# Side-chain replacements in a nanobody against an ABM domain protein

The starting design is a 124-residue nanobody (VHH), modelled against an ABM domain-containing protein from Gammaproteobacteria. Every structure and binding outcome here comes from computation, not experiment.

Target sequence: MSTQANKPLTIVATIKAKPEHVEQVKTELLKLTAASQDDQGCIQYDLHQENANSNGFVVYEIWENNECLQQHVQSPHFQNYVQVTDGMVDEFVVTEMTVIS

Starting design: EVQVVESGGGLVQPGGSLRLSCAASGFTFGGGYRSMAWYRQAPGNQHERVAIILSYGVTLYRDSVKGRFTISRDNAKNTGYLQMNSLKSEDTAVYYCATDTREGSFLFDNPEYWGQGTQVTVSS

A model of the two together, with the target as the first chain:
Amino acid sequence: MSTQANKPLTIVATIKAKPEHVEQVKTELLKLTAASQDDQGCIQYDLHQENANSNGFVVYEIWENNECLQQHVQSPHFQNYVQVTDGMVDEFVVTEMTVIS
Amino acid sequence: EVQVVESGGGLVQPGGSLRLSCAASGFTFGGGYRSMAWYRQAPGNQHERVAIILSYGVTLYRDSVKGRFTISRDNAKNTGYLQMNSLKSEDTAVYYCATDTREGSFLFDNPEYWGQGTQVTVSS
């Protein structure tokens, strides 16, 4: 029995693509998603597109801990995503959460 | 009152170096997913982003400065930096520190807060 276990880290990343770049951003997010699912400590990494706003994307992520998230953000595939999509995205917002249920 | 204030500009010869500093007040760079950018503007031109440093140390650079400029930050001092090496006459501009304090804003194209600017002049 673990008497002190850290809860997993939940991340909701919201990305709003510029209208003229929606398909390019979607393509790069799909590549990022596939690579990220193999990252150390990645429990869940699911890409969503908003039903009402096709330029809106959300990634729902669960990481074992913050160290794993930090390694993911520093990964070559994450840095490549940011570099390739620079100038194509109006908004990239990250919300960090802890499950309470 | 959120503020960023630049310092470290000056006159240098081509090939020289300068280090710009960006002191922040009214917020902390170490809070949340905060990013800090350097912009520059030469007379008659629009502002252009030179470099941005994101959370966890991810950096992006304009192609014309890659390998010559290094963006960094020291969260303990609440200060950002731009180390500019191998300066060229084309780097002559007013340099601005810029940031966005909206919660969770990881990467921005239209920063919320701008400093007053510091002049960098590269002349032989």
């Amino acid at each position: 029995m673990s008497t002190q276990a850290n809860k997993p880290l939940t991340i909701v990343a919201t990305i709003k693509a510029k209208p003229e770049h929606v398909e390019q951003v979607k393509t790069e997010l799909l590549k990022l998603t596939a690579a990220s699912q193999d990252d150390q400590g990645c429990i869940q990494y699911d890409l969503h597109q908003e039903n009402a706003n096709s330029n809106g994307f959300v990634v729902y992520e669960i990481w074992e801990n913050n160290e794993c998230l930090q390694q993911h953000v520093q990964s070559p595939h994450f840095q490549n995503y940011v570099q390739v999509t620079d100038g194509m995205v109006d908004e990239f917002v990250v919300t960090e959460m802890t499950v309470i249920s | 009152e959120v503020q960023v204030v630049e310092s470290g500009g000056g006159l240098v010869q081509p090939g020289g170096s300068l280090r710009l500093s960006c002191a922040a007040s009214g917020f902390t760079f170490g809070g949340g997913y905060r990013s800090m950018a350097w912009y520059r503007q030469a007379p008659g031109n629009q502002h252009e982003r030179v470099a941005i440093i994101l959370s966890y140390g991810v950096t992006l650079y304009r192609d014309s400065v890659k390998g010559r400029f290094t963006i960094s930050r020291d969260n303990a001092k609440n200060t950002g930096y731009l180390q500019m090496n191998s300066l060229k006459s084309e780097d002559t501009a007013v340099y601005y520190c810029a940031t966005d304090t909206r919660e969770g804003s990881f990467l921005f194209d239209n920063p919320e807060y701008w400093g007053q600017g510091t002049q960098v002049t590269v002349s032989s």

Numbering runs sequentially along each chain and follows no antibody scheme.

The binder spans a strand edge and the neighbouring helices. In CDR3, G104 and F106 form backbone hydrogen bonds with target V94 and F92, respectively. The F106 ring rests against target F78, F92 and V94, L107 also meets target F92, and D109 forms a salt bridge with target K18.

CDR2 covers the helices. Y56 lies against target Q70 and V73, with a backbone hydrogen bond to target Q74. V58 contacts target V73 and Q79, and L60 contacts target V82, Q83 and D86. In CDR1, Y33 touches target V94 and hydrogen-bonds to target E96, while framework R49 pairs with target D86.

Each step modifies the incumbent, the best design so far, and is compared with it.

## 1. Y33N+T59I

Y33N+T59I is predicted to leave binding about unchanged. N33 keeps the hydrogen bond to target E96 but loses the ring's packing against target V94. T59 only grazes target Q83, and I59 has no steady partner. New contacts, from Y56 to target E96 and from V58 to target V82, may offset the loss. The starting design remains the incumbent.

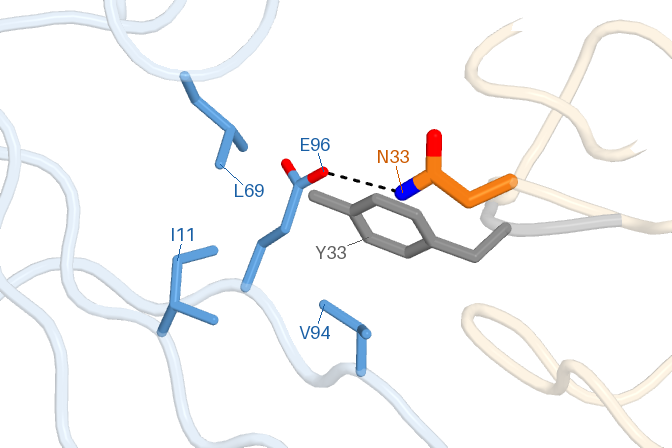
Y33N near target I11, L69, V94 and E96, with the old side chain gray, the new one orange and target residues blue. Throughout, dashed lines are the polar contacts of just the one model drawn; a bond that most other predictions lack is treated as absent in the text.

## 2. V58R+E103V

Predicted outcome of V58R+E103V: a much less stable complex. The variant has no reliable pose. In the incumbent, V58 sits against target V73 and Q79, whereas CDR3 residue E103 merely brushes target V93. A long, charged arginine may fit poorly against the helices, but the two effects cannot be separated.

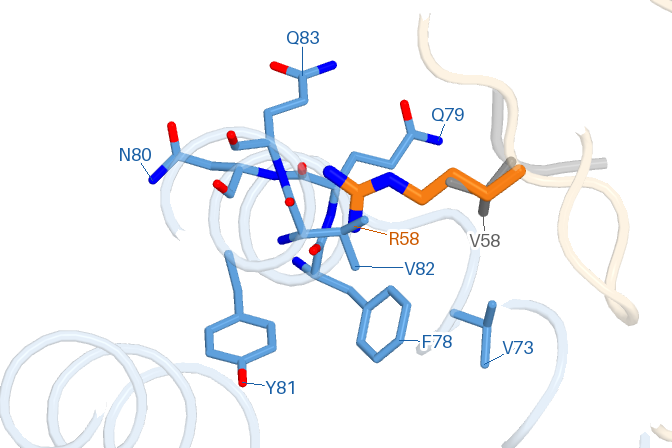
V58R laid onto the earlier design's pose, near target V73, F78, Q79 and V82.

## 3. Y33N+L60E

Given Y33N+L60E, the binder will likely bind far worse. No dependable pose emerges. Because N33 is tolerated in step 1, suspicion falls on L60E, which would put a negative charge beside target D86 and remove nonpolar contact with target V82.

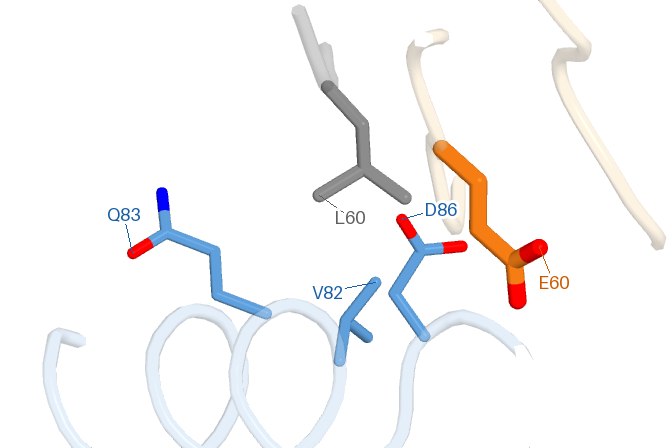
L60E beside target V82, Q83 and D86.

## 4. L60R+F106Y

L60R+F106Y greatly weakens predicted binding. The binder's placement becomes uncertain. Although arginine could in principle pair with target D86, both replacements add polarity at packing sites: position 60 against target V82, and position 106 against target F78, F92 and V94. Either could be responsible.

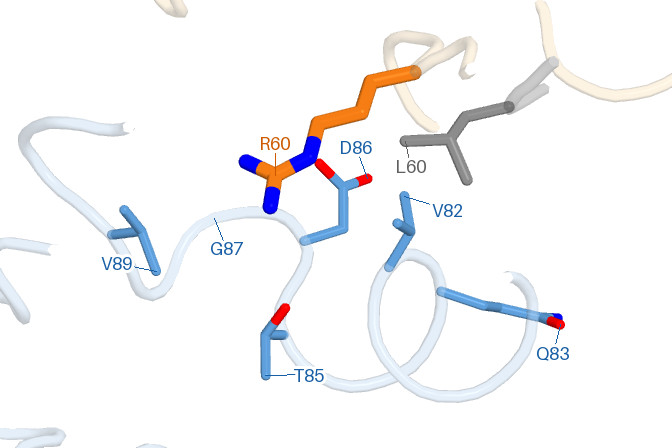
L60R near target V82, Q83, D86 and V89.

## 5. V58M+F106W

Checked in silico, V58M+F106W looks like a wash. W106 preserves the phenylalanine's contacts and also reaches target V73. M58 keeps target Q79 and trades target V73 for V82, while Y56 loses its backbone bond to target Q74. The hydrophobic patch apparently accepts a larger aromatic ring, but the pair is not carried forward.

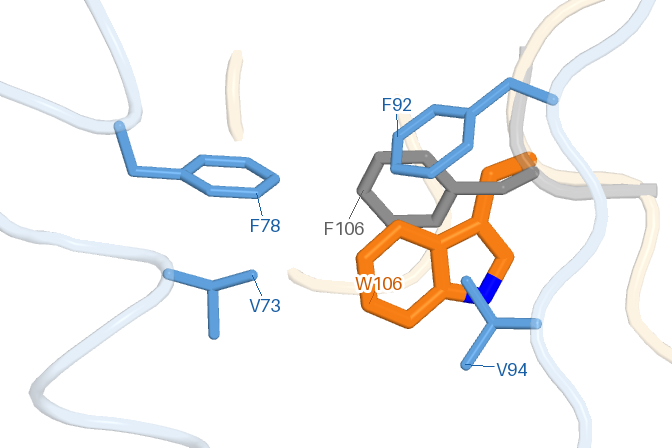
F106W among target V73, F78, F92 and V94.

## 6. E103M+G104I

E103M+G104I is expected to weaken binding to the target severely. The model cannot place this variant with confidence. E103 makes little contact in the incumbent, but G104 pairs with the backbone of target V94. Isoleucine, branched close to the main chain, may obstruct that pairing.

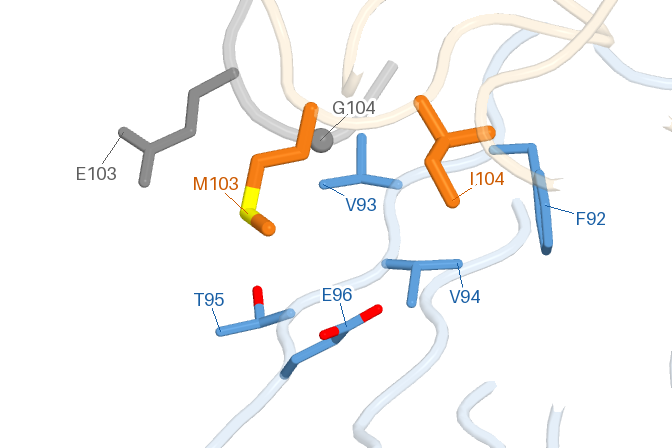
E103M+G104I along target F92 through E96.

## 7. L60N+G104Q

Computed outcome of L60N+G104Q: a strongly destabilized complex. With no trustworthy pose, only the old contacts offer clues. Asparagine is a polar substitute for a leucine that lies against target V82, Q83 and D86, and glutamine adds a long side chain at the pairing with target V94. The starting design stays.

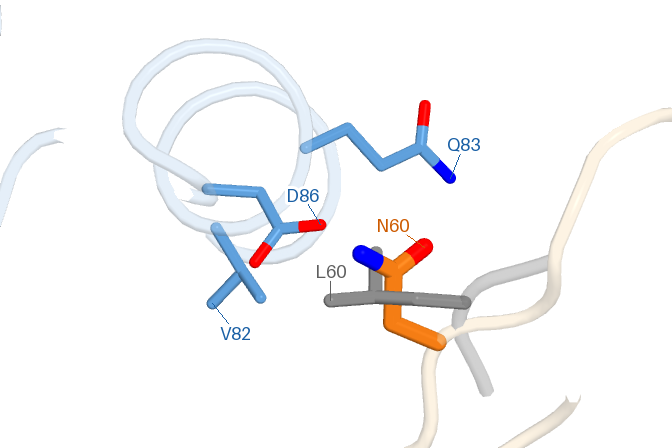
L60N beside target V82, Q83 and D86.

## 8. Y33R+L107Y

Given Y33R+L107Y, the binder will likely bind the target better. Where L107 touches only target F92, Y107 lies against target D86, V89 and F92. It hydrogen-bonds to target D86 and the backbone of target G87, and its own backbone pairs with target F92. A ring with a polar tip seems well suited to this junction of strand and loop.

R33 forms a salt bridge with target E96 but gives up packing against target V94, and V58 loses target Q79. Both replacements enter the new incumbent, their separate contributions unresolved.

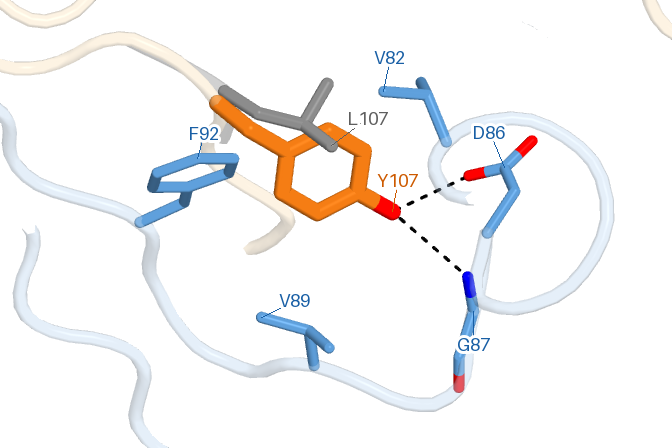
L107Y near target V82, D86, G87, V89 and F92.

## 9. Y56Q+R102Y

Y56Q+R102Y sharply weakens modelled binding. No convincing pose results. The pair removes both the ring lying on target Q70 and V73 and the incumbent's salt bridge from CDR3 residue R102 to target E91. Either loss could matter.

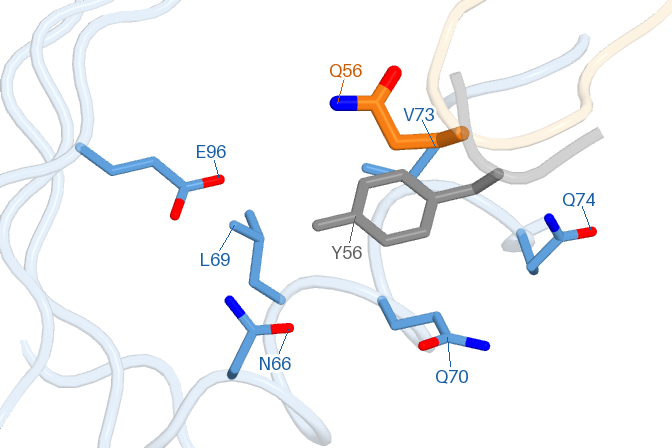
Y56Q laid onto the earlier design's pose, near target N66, Q70, V73 and Q74.

## 10. R33Y+G104N

Checked in silico, R33Y+G104N looks like an upgrade. The restored Y33 exchanges the salt bridge for a hydrogen bond to target E96 and packing against target V94 and E96. N104 retains the backbone pairing with target V94 and adds a side-chain hydrogen bond to that residue's backbone.

A short amide may reach the strand edge in a way that isoleucine and the longer glutamine cannot, although none is tested alone. The new incumbent is the starting design with G104N+L107Y.

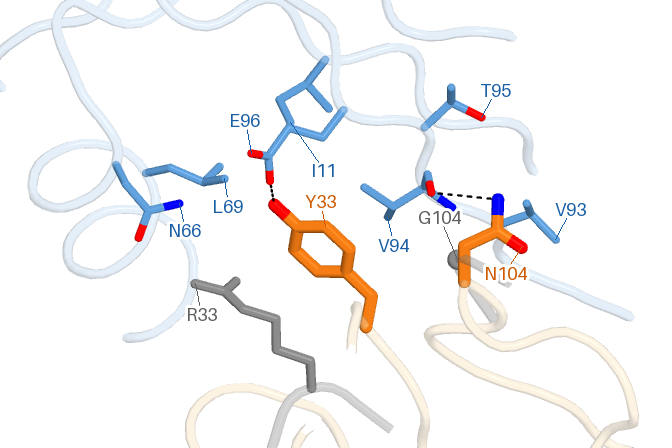
R33Y+G104N near target L69, V93, V94 and E96.

## 11. S55P+D109E

S55P+D109E is predicted to strengthen binding to the target. E109 keeps the salt bridge with target K18. It loses a backbone pairing with target D90 but now touches target G87 and hydrogen-bonds to its backbone, despite sitting near the like charges of target D86 and D90.

Position 55 in CDR2 only skims target V73 as either serine or proline. Proline may stiffen the loop, and neighbouring Y56 gains packing against target Q74. The contacts do not settle which replacement matters more, and both are carried forward.

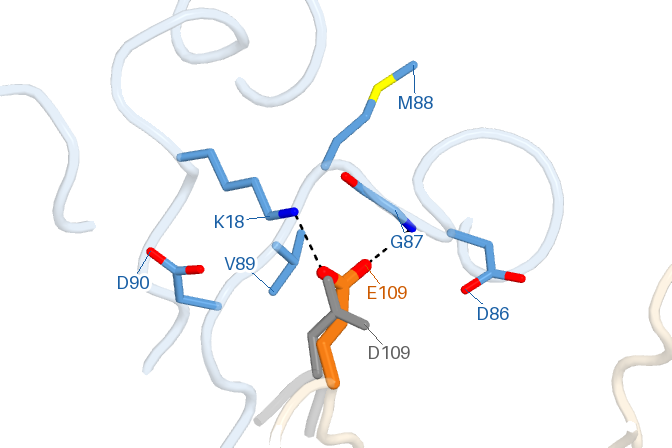
D109E near target K18, D86, G87 and D90.

## 12. V58I+F106Y

Modelled outcome of V58I+F106Y: a far less stable complex. In the incumbent, F106 reaches target V73 as well as F78, F92 and V94. Y106 holds the strand contacts but loses target V73 and F78, perhaps because its hydroxyl is unwelcome in that nonpolar patch.

I58 keeps target V73 and shifts from target Q79 to F78. Elsewhere, Y33 loses its packing against target L69 and V94, and Y56 its hydrogen bond to target N66. Two conservative replacements thus disturb contacts in every CDR.

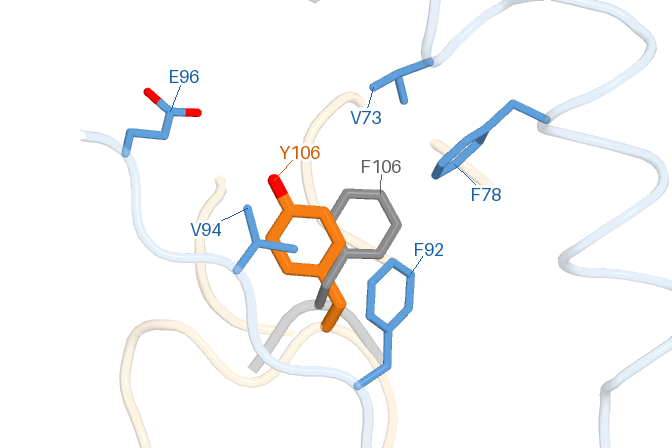
F106Y near target V73, F78, F92, V94 and E96.

## 13. V58Y+R102W

Given V58Y+R102W, the binder will likely bind much worse. Neither new ring finds a lasting contact, so the packing against target V73 and Q79 and the salt bridge to target E91 disappear. Y56 also loses its bond to target N66 and its packing against target Q74, and F106 loses target V73. The added bulk may displace the binder.

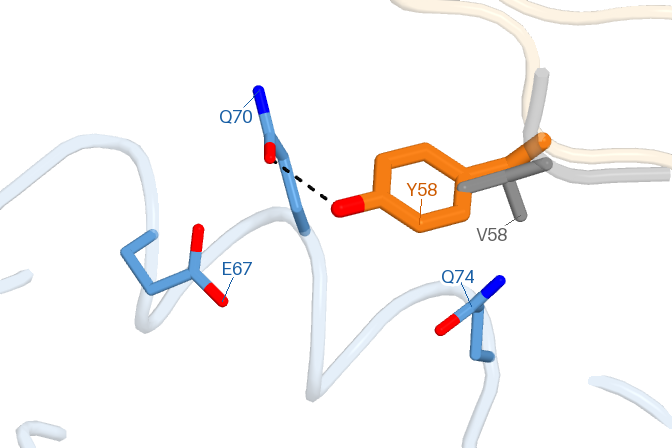
V58Y with the old binder laid onto the new pose, near target E67, Q70 and Q74.

## 14. Y56N+E109R

Y56N+E109R greatly weakens computed binding. The variant lacks a credible pose. Asparagine is probably too short to cover the tyrosine's span across target N66, Q70, V73 and Q74. Arginine puts a positive charge where E109 pairs with target K18, which could add repulsion despite the acidic residues nearby.

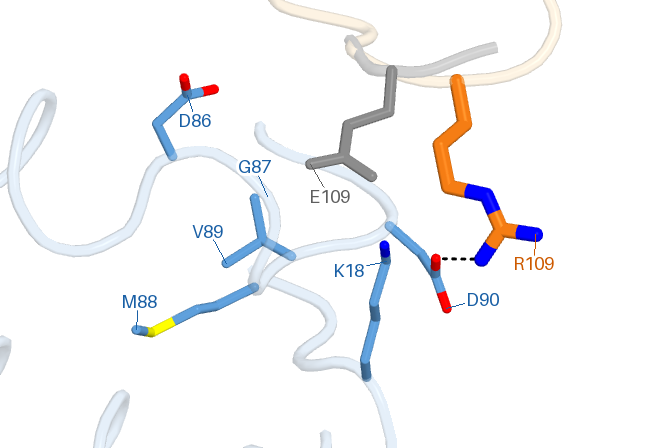
E109R near target K18, D86, G87 and D90.

## 15. Y56A+F106L

Checked in silico, Y56A+F106L looks like a major downgrade. No reliable placement is found. Two rings go at once, one from the helix surface around target Q70 and one from the patch around target F78 and F92. Alanine and leucine are nonpolar but presumably cover too little of these surfaces.

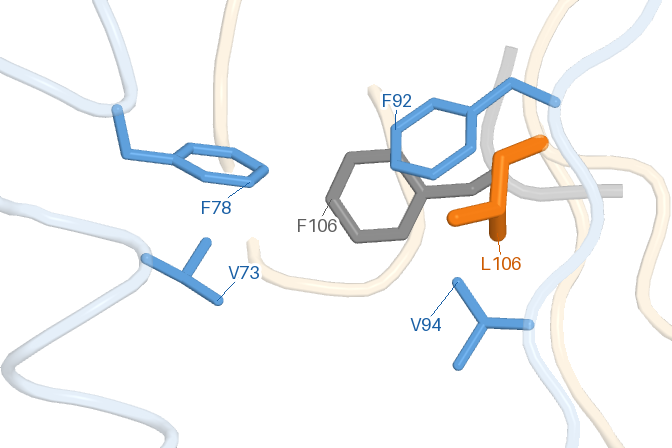
F106L among target V73, F78, F92 and V94.

## 16. S105E+F106M

S105E+F106M is predicted to weaken binding to the target severely. M106 retains most of the phenylalanine's contacts but loses target V73, while E105, like the serine, only grazes the strand. Nearby, N104 loses its packing and side-chain bond with target V94, and Y107 loses its backbone pairing with target F92. A flexible methionine, or a new charge near target E91, may loosen CDR3.

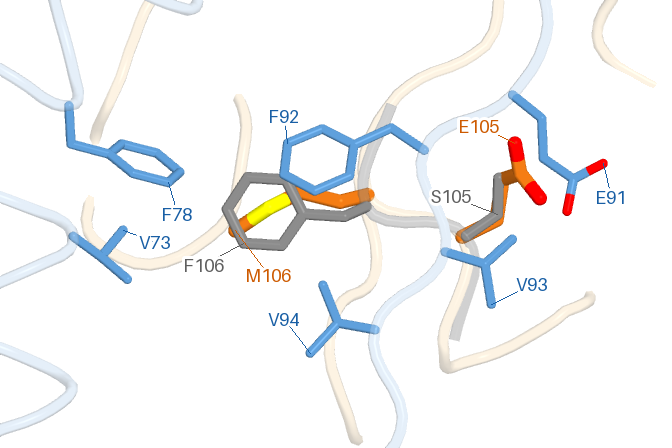
S105E+F106M near target V73, F78 and E91 through V94.

## 17. Y56L+N104D

Expected outcome of Y56L+N104D: a heavily destabilized complex. L56 keeps only target V73, and D104 scarcely reaches target V93 and V94. Aspartate lacks the amide's hydrogen-bond donor, and its charge may be unfavorable beside backbone carbonyls. Y33 also loses target L69 and V94, and CDR2 residue L54 loses target V82. The incumbent stays.

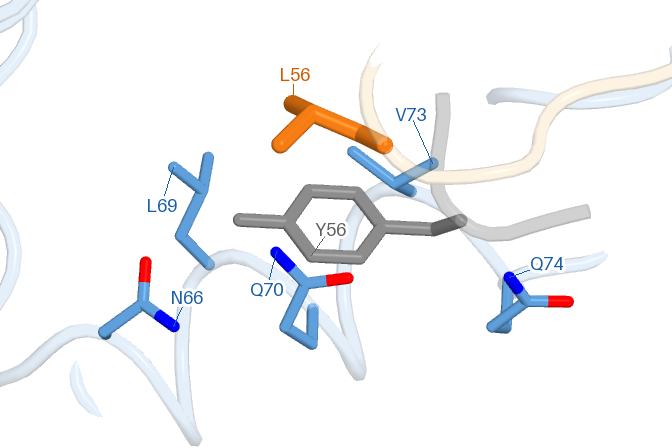
Y56L near target N66, L69, Q70, V73 and Q74.

## The final design

The best design is the incumbent from step 11, which differs from the start by S55P+G104N+L107Y+D109E. It is predicted to bind far better than the start, and its interface is modelled with confidence.

Final sequence: EVQVVESGGGLVQPGGSLRLSCAASGFTFGGGYRSMAWYRQAPGNQHERVAIILPYGVTLYRDSVKGRFTISRDNAKNTGYLQMNSLKSEDTAVYYCATDTRENSFYFENPEYWGQGTQVTVSS

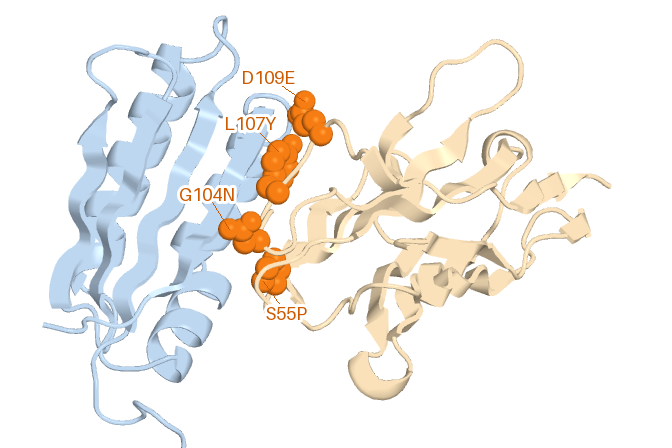
The final complex, with the target pale blue, the binder pale orange and side chains that differ from the start as orange spheres.

## What this target wants

The predictions favor a CDR3 that pairs with the backbone of target F92 and V94 while covering the adjacent hydrophobic patch. Binder position 106 suits phenylalanine, with tryptophan tolerated alongside M58. On either side, the favored residues are a short neutral amide at 104, bonding to the strand edge, and a tyrosine at 107, reaching target D86 and G87.

Over the helices, they favor tyrosine at binder position 56 and modest hydrophobic side chains at 58 and 60, with proline at 55 in the best combination. Binder Y33 supplies both packing and a hydrogen bond to target E96, though this position appears more forgiving. Binder R49, R102 and E109 complement the charges of target D86, E91 and K18, respectively.

The predictions disfavor variants with smaller side chains at binder position 56, arginine or tyrosine at 58, polar or charged residues at 60, or aromatics at 102. The same holds for isoleucine, glutamine or aspartate at 104, tyrosine, leucine or methionine at 106, and arginine at 109. Every step changes two residues, so these preferences are inferences, best supported where several different pairs agree, as at 56, 60 and 106.